Edits to a helical minibinder against an AP2-like integrase domain

The target was an AP2-like DNA-binding integrase domain-containing protein from Actinomycetes, and the sequence used may be just one domain of it.

Target sequence: MKGSTFRRCACRNPETGKHYGQSCPKLSNKRHGVWNVRQELPADEDGNRRTFRRSGYASKTEAQADLDKVRALLAIPSDDDPEGRTRIGDLLASVAAKKEAIPDFEETKRRFRTGQSLTAHMTVSEWLDE

Starting binder, 74 residues: SLRRLMRLIKRMKRYLERQYNRVYRRYQRLKRAGNPANAAELQQLEAEMDEMEDMLFEFDDMEDALEAMAAALA

Predicted starting complex, target first:
């Protein structure tokens, strides 16, 4: 499954009004833009493709550290455990959607091995915001 | 309100993720078929997926900004 860190900026082409994206001429300056994480996730039960996305990293080192955490969690299920890969994919998709901290590896591995829920309960504050 | 705008962004992201998956499934079917006549369509589908992913990152940025504004008001 593909994963990478990369920079993005908010610069817009004045002729089209659209973002330059990866073609922004200022991206040759390594200090321009912010670092992002993208990691392909295991599909959900319905076969829908999913991606872990996170933005706003000040440095490549910070982005890479989080990518490494995500990839470590993805490696918890064995190669012959597609249901286990889907469970980890569900966890990481939820973490990305809620913009939560990436779960601790050892705690997640422990919960995975014992069949416990991988996700924390929604707090009362989060429930009321919805 | 910030809550309403956040809910709208999340709804738009879900819609865009569904559209991404429709394009992705068609892309995979054509790619598995291996027919060289489909090369132009495969390239178009790749461009559509890239554009949709860029939009999803932009919505993620909007969510981050709204969360920062909500935290500043608390």

The site was strongly basic. The target's strands presented Phe6, Arg8, Asn36, Arg38, Arg53 and Ser55, while its loops contributed His19, Asn48, Arg49 and Lys99. The binder's first helix lay mainly against the loop carrying Asn48 and Arg49, and its second ran across the strands to Lys99.

All structures and outcomes here come from computed predictions, and no affinity was measured. In each round a script edited the incumbent, meaning the best design so far, and the result was compared with it.

1. Y24W changed the binder's Tyr24, which rested against the target's Arg49 from the first helix. Predicted affinity was higher, and this became the incumbent. Trp24 kept that contact, although the binder's Glu58 stopped pressing against the target's His19. The larger indole ring probably offered a better surface for the arginine's flat, positive head.

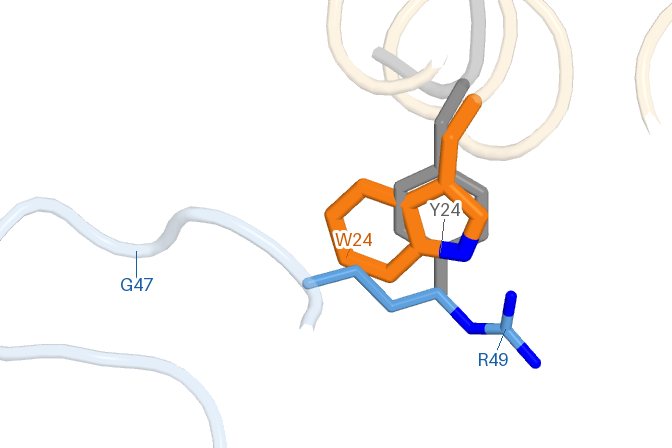
Y24W beside target Gly47 and Arg49, with the old side chain gray, the new one orange and target residues blue. Each close-up shows one of several predicted models, with close polar atoms joined by dashes; the text follows the consensus of the predictions, so the two can differ.

2. W24Q replaced that new tryptophan, which lay against the target's Arg49, with glutamine. Predicted affinity came out far lower. The binder could no longer be placed reliably, leaving no contacts to interpret. Since tyrosine and tryptophan both supported an interface, an aromatic ring seemed important here.

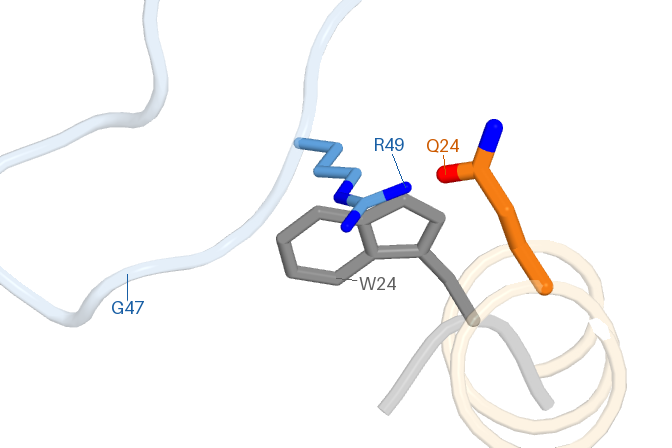
W24Q with target Gly47 and Arg49.

3. Y20D, A37G and E53D came together. The binder's Tyr20 had leaned on and hydrogen-bonded to the target's Arg49, Ala37 had no consistent partner, and Glu53 lay against the target's Arg38 in a salt bridge. The combination had much lower predicted affinity. Asp20 formed a salt bridge with Arg49, Asp53 kept the Arg38 contacts, and Gly37 stayed off the target. Losing the ring, shortening the acid or loosening the second helix with glycine could each have contributed.

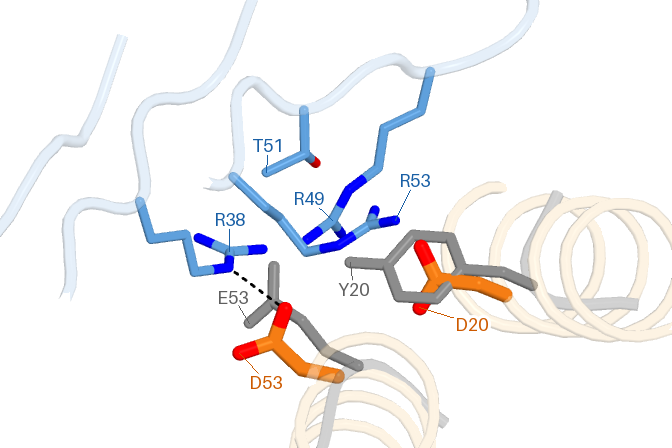
E53D and Y20D among target Arg38, Arg49, Thr51 and Arg53.

4. E67I altered the binder's Glu67, late in the second helix, which touched the target's Lys99 without a salt bridge. The result was higher predicted affinity and a new incumbent, carrying Y24W and E67I. Ile67 still met Lys99, and the binder's Glu58 settled back against the target's His19. With the binder's Glu63 and Asp64 already pairing with the lysine's charge, a nonpolar group probably suited its hydrocarbon stem better.

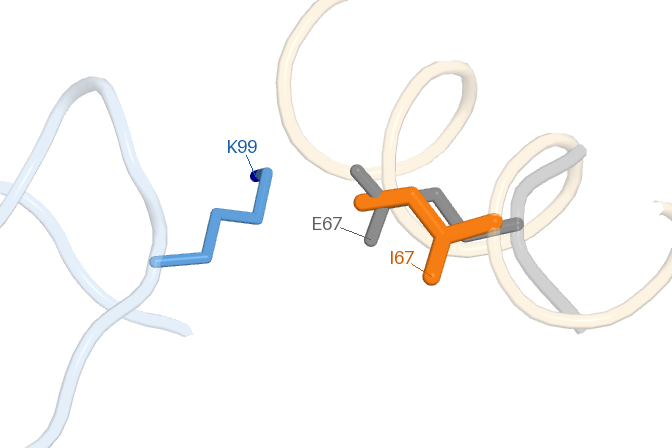
E67I next to target Lys99.

5. D60N neutralized the binder's Asp60, which had a salt bridge to the target's Arg53 and a backbone hydrogen bond with Lys99. Predicted affinity was lower. Asn60 kept the hydrogen bond but lost the bridge. The binder's Glu53 paired with Arg53 instead, and its Tyr20 and Asn21 lost some contact with the target's loop. Because the two side chains are nearly the same size, the charge was probably what mattered.

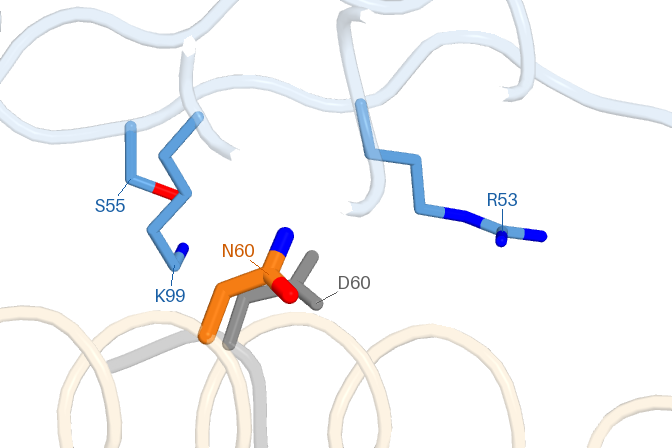
D60N with target Arg53, Ser55 and Lys99.

6. D64F swapped out the binder's Asp64, which sat against the target's Lys99 and formed a salt bridge with it. This left predicted affinity far lower. Phe64 only grazed the lysine, and the binder's Asp60 traded its backbone hydrogen bond with Lys99 for a salt bridge. That rearrangement apparently could not replace a well-placed acid at 64.

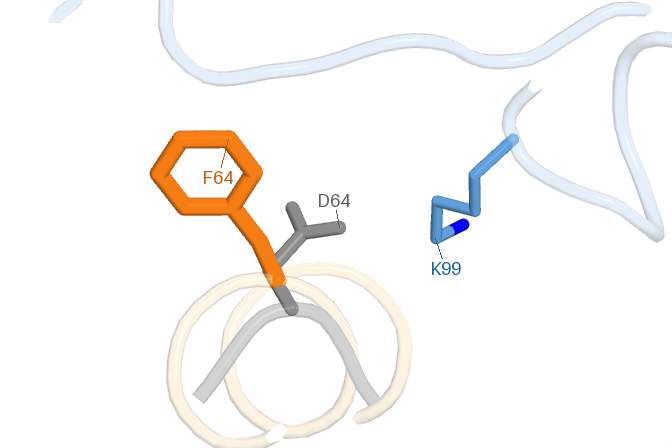
D64F beside target Lys99.

7. K10P, L56F and E58A were combined. The binder's Lys10 had brushed the target's Ala97, Leu56 had rested on Arg53, and Glu58 had touched and hydrogen-bonded to His19. Predicted affinity was much lower, and no trustworthy binding arrangement emerged. Proline could have disrupted the first helix, but this round alone could not separate the edits.

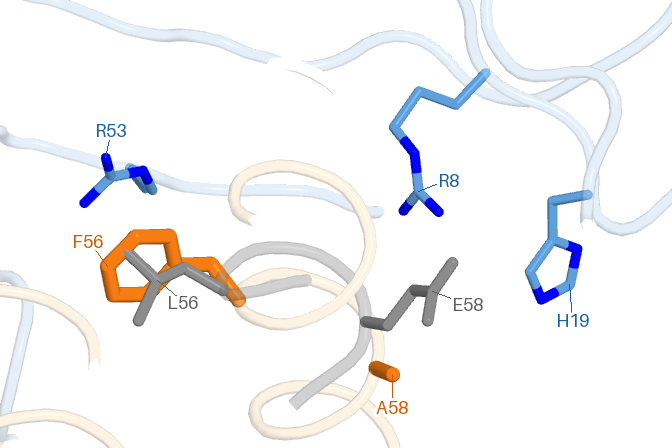
E58A and L56F with target Arg8, His19 and Arg53.

8. L56A trimmed the binder's Leu56 where it met the target's Arg53. Predicted affinity was essentially unchanged, so the incumbent stayed. Ala56 still reached Arg53, although the binder's Glu17 lost its salt bridge to that arginine and Tyr20 eased away from the target's Arg49. The leucine's extra carbons seemed to add little.

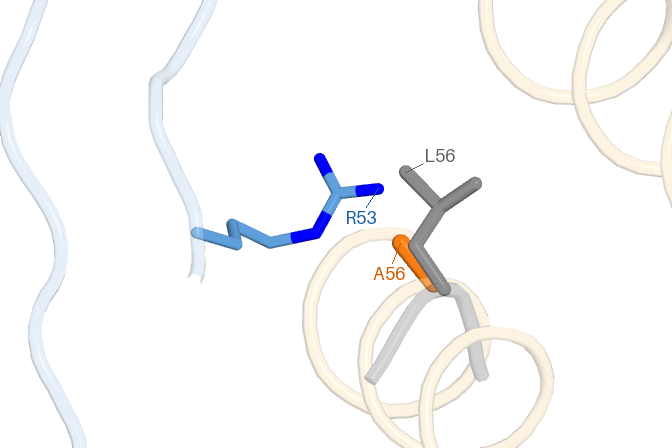
L56A against target Arg53.

9. D64Y put tyrosine in place of the binder's Asp64, a salt-bridge partner of the target's Lys99. Predicted affinity was far below the incumbent's. Tyr64 did lie against the lysine, but the bridge was gone, as was the backbone hydrogen bond between the binder's Asp60 and Lys99. Together with round 6, this suggested that a ring was no substitute for the small acid.

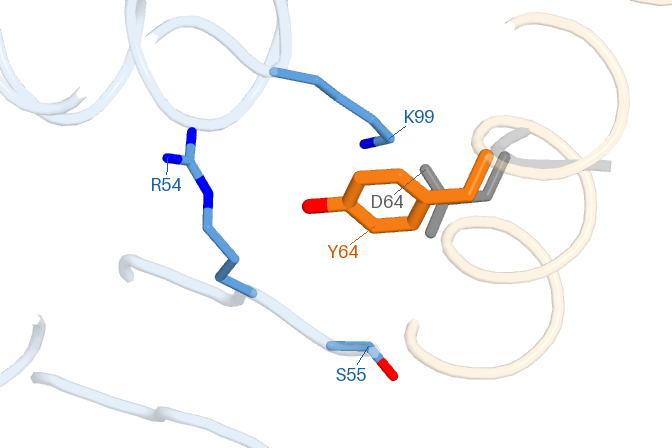
D64Y with target Arg54, Ser55 and Lys99.

10. L56F, this time alone, enlarged the binder's Leu56 beside the target's Arg53. Much lower predicted affinity followed. Phe56 touched Arg53, but the binder's Asp60 switched its salt bridge from that arginine to the target's Lys99, while Glu53 picked up Arg53. The ring may have crowded the arginine out of its earlier position. This edit could by itself account for much of the loss in round 7.

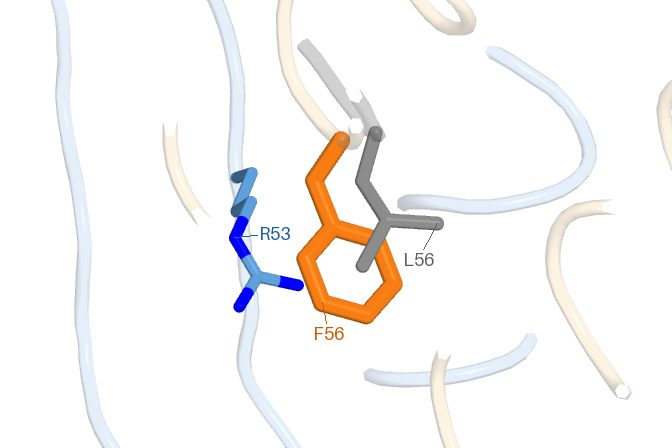
L56F next to target Arg53.

11. E58D shortened the binder's Glu58, which touched and hydrogen-bonded to the target's His19. Predicted affinity held about level, and the edit was not kept. Asp58 left His19 for a salt bridge with the target's Arg8, as the binder's Asp54 also paired with Arg8. Either these changes offset one another or the position contributed little.

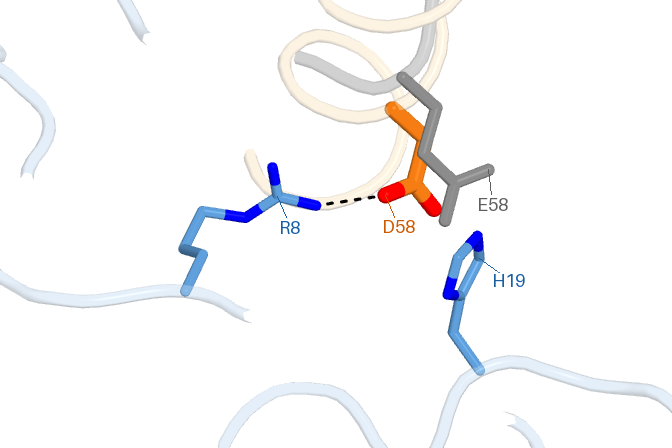
E58D with target Arg8 and His19.

12. K13R, L56M and D61E arrived together. The binder's Lys13 had been near the like-charged Arg53 of the target, Leu56 had touched that arginine, and Asp61 had a salt bridge to Arg8 and a hydrogen bond to Ser55. For this set, predicted affinity was far lower. Arg13 and Met56 kept their predecessors' neighbor, and Glu61 held Arg8 but lost Ser55. The binder's Glu63 lost its bridge to Lys99, while new bridges formed to the target's Arg8, Arg12 and Lys18. The longer side chains may have shifted the second helix, but no single edit could be blamed.

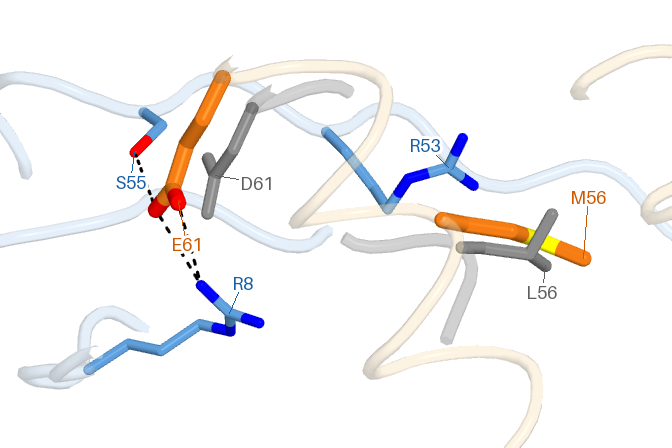
D61E and L56M among target Arg8, Arg53 and Ser55.

13. E58Q removed the charge from the binder's Glu58, the partner of the target's His19. There was no real change in predicted affinity, and the incumbent remained. Gln58 preserved both the contact and the hydrogen bond. Elsewhere, the binder's Glu51 paired with the target's Lys18, and Asp61 let go of Ser55. A negative charge at 58 appeared dispensable.

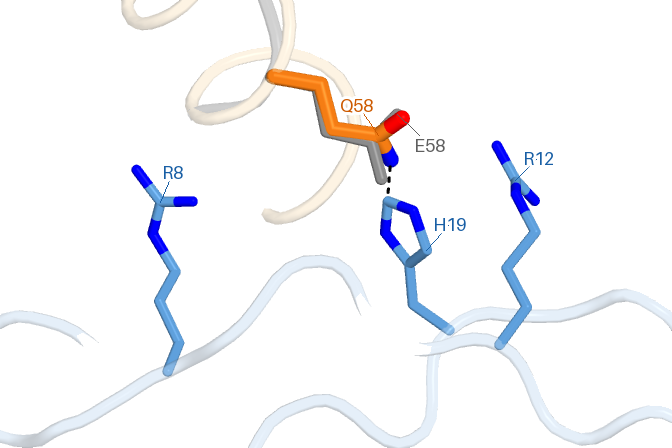
E58Q with target Arg8, Arg12 and His19.

14. L56Y placed tyrosine where the binder's Leu56 met the target's Arg53. Predicted affinity ended up lower. Tyr56 touched Arg53, and the first helix gained hydrogen bonds to the target's Arg49, Thr51 and Ser125, but the binder's Tyr20 lost its hold on Arg49. A ring at 56 again seemed to disturb its surroundings, although the contacts did not explain why tyrosine cost less than phenylalanine.

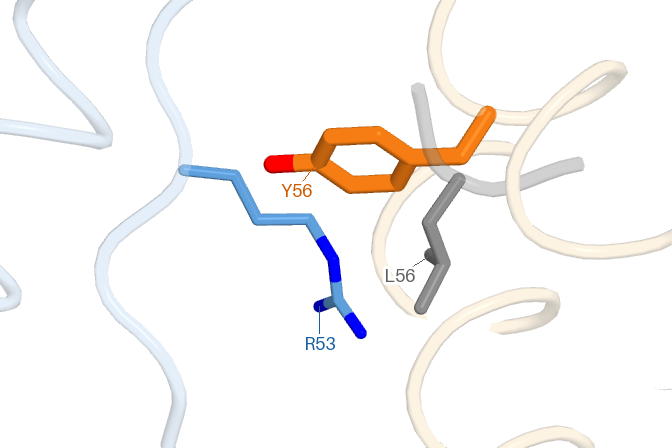
L56Y beside target Arg53.

15. Y15R, R25K and E58R were made at once. The binder's Tyr15 had no regular target contact, Arg25 hydrogen-bonded to the target's Asn48, and Glu58 engaged His19. Predicted affinity was higher, and all three edits joined the incumbent. Arg15 stayed off the interface. Lys25 kept the Asn48 hydrogen bond, nestled against that residue and bonded to the backbone of the target's Asp46. Arg58 lay against His19 and hydrogen-bonded to the backbone of the target's Cys9, despite the like charge of Arg8 nearby. The binder's Asp61 lost its bond to Ser55. The new bonds to the target's backbone plausibly helped, but none of these edits was tested alone.

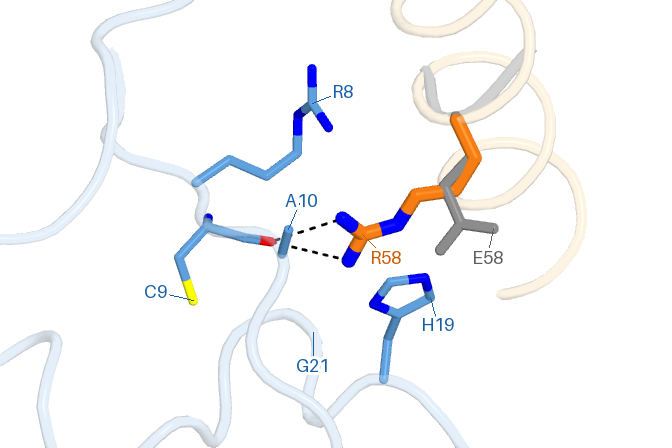
E58R with target Arg8, Cys9, Ala10, His19 and Gly21.

16. E17T, F57I and I67N changed both helices. The binder's Glu17 had only skimmed the target's Arg53, Phe57 had nested among Phe6, Arg8, Asn36 and Arg53, and Ile67 had rested on Lys99. Predicted affinity was much lower. Thr17 had no lasting contact, Ile57 retained only Arg8, and Asn67 hardly reached Lys99. Losing the central ring was a plausible cause, though its effect could not be separated from the others.

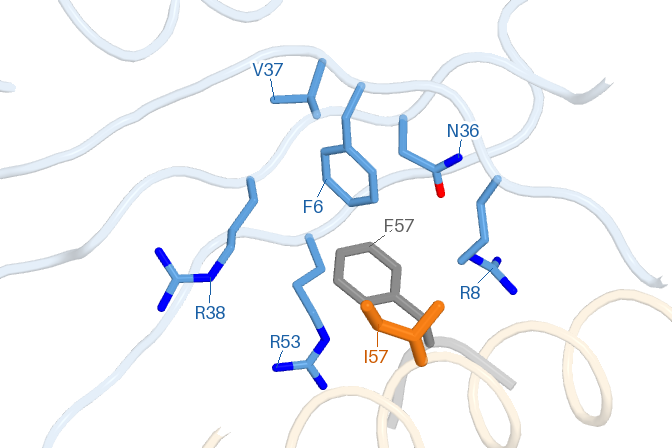
F57I among target Phe6, Arg8, Asn36, Val37, Arg38 and Arg53.

The best design overall came from round 15 and carried Y15R, Y24W, R25K, E58R and E67I. Its interface was modelled with confidence, and its predicted affinity was far higher than the starting binder's.

Final sequence: SLRRLMRLIKRMKRRLERQYNRVWKRYQRLKRAGNPANAAELQQLEAEMDEMEDMLFRFDDMEDALIAMAAALA

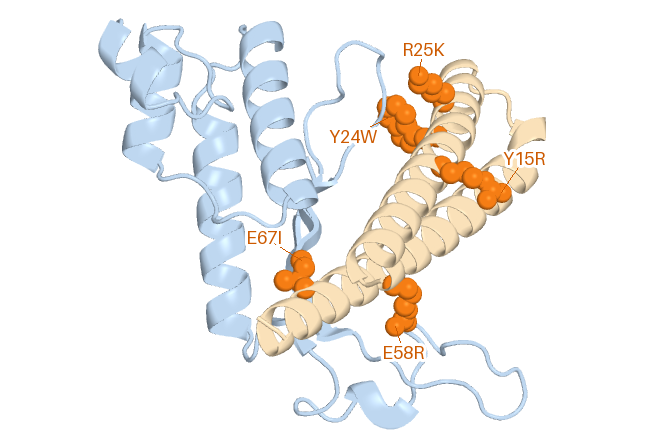
The whole final complex, with the target pale blue, the binder pale orange and side chains that differ from the start as orange spheres.

For this target, the predictions favored aromatic rings and acids in specific places. On the binder's first helix, position 24 preferred tryptophan against the target's Arg49, with Tyr20 alongside. On the second, Asp60 facing the target's Arg53 and Asp64 facing Lys99 were worth keeping, and isoleucine beat glutamate at 67. The binder's Phe57 sat centrally on the strands, while its Glu53, Asp61 and Glu63 paired with the target's Arg38, Arg8 and Lys99 respectively, though none of these positions was edited alone. Position 58 accepted acidic or neutral polar side chains, and arginine there, with Lys25, belonged to a favored combination.

The predictions argued against glutamine at 24, a neutral amide at 60, and rings at 64 or 56, the latter being better left as leucine or alanine. Even on this basic surface, extra salt bridges did not reliably raise predicted affinity.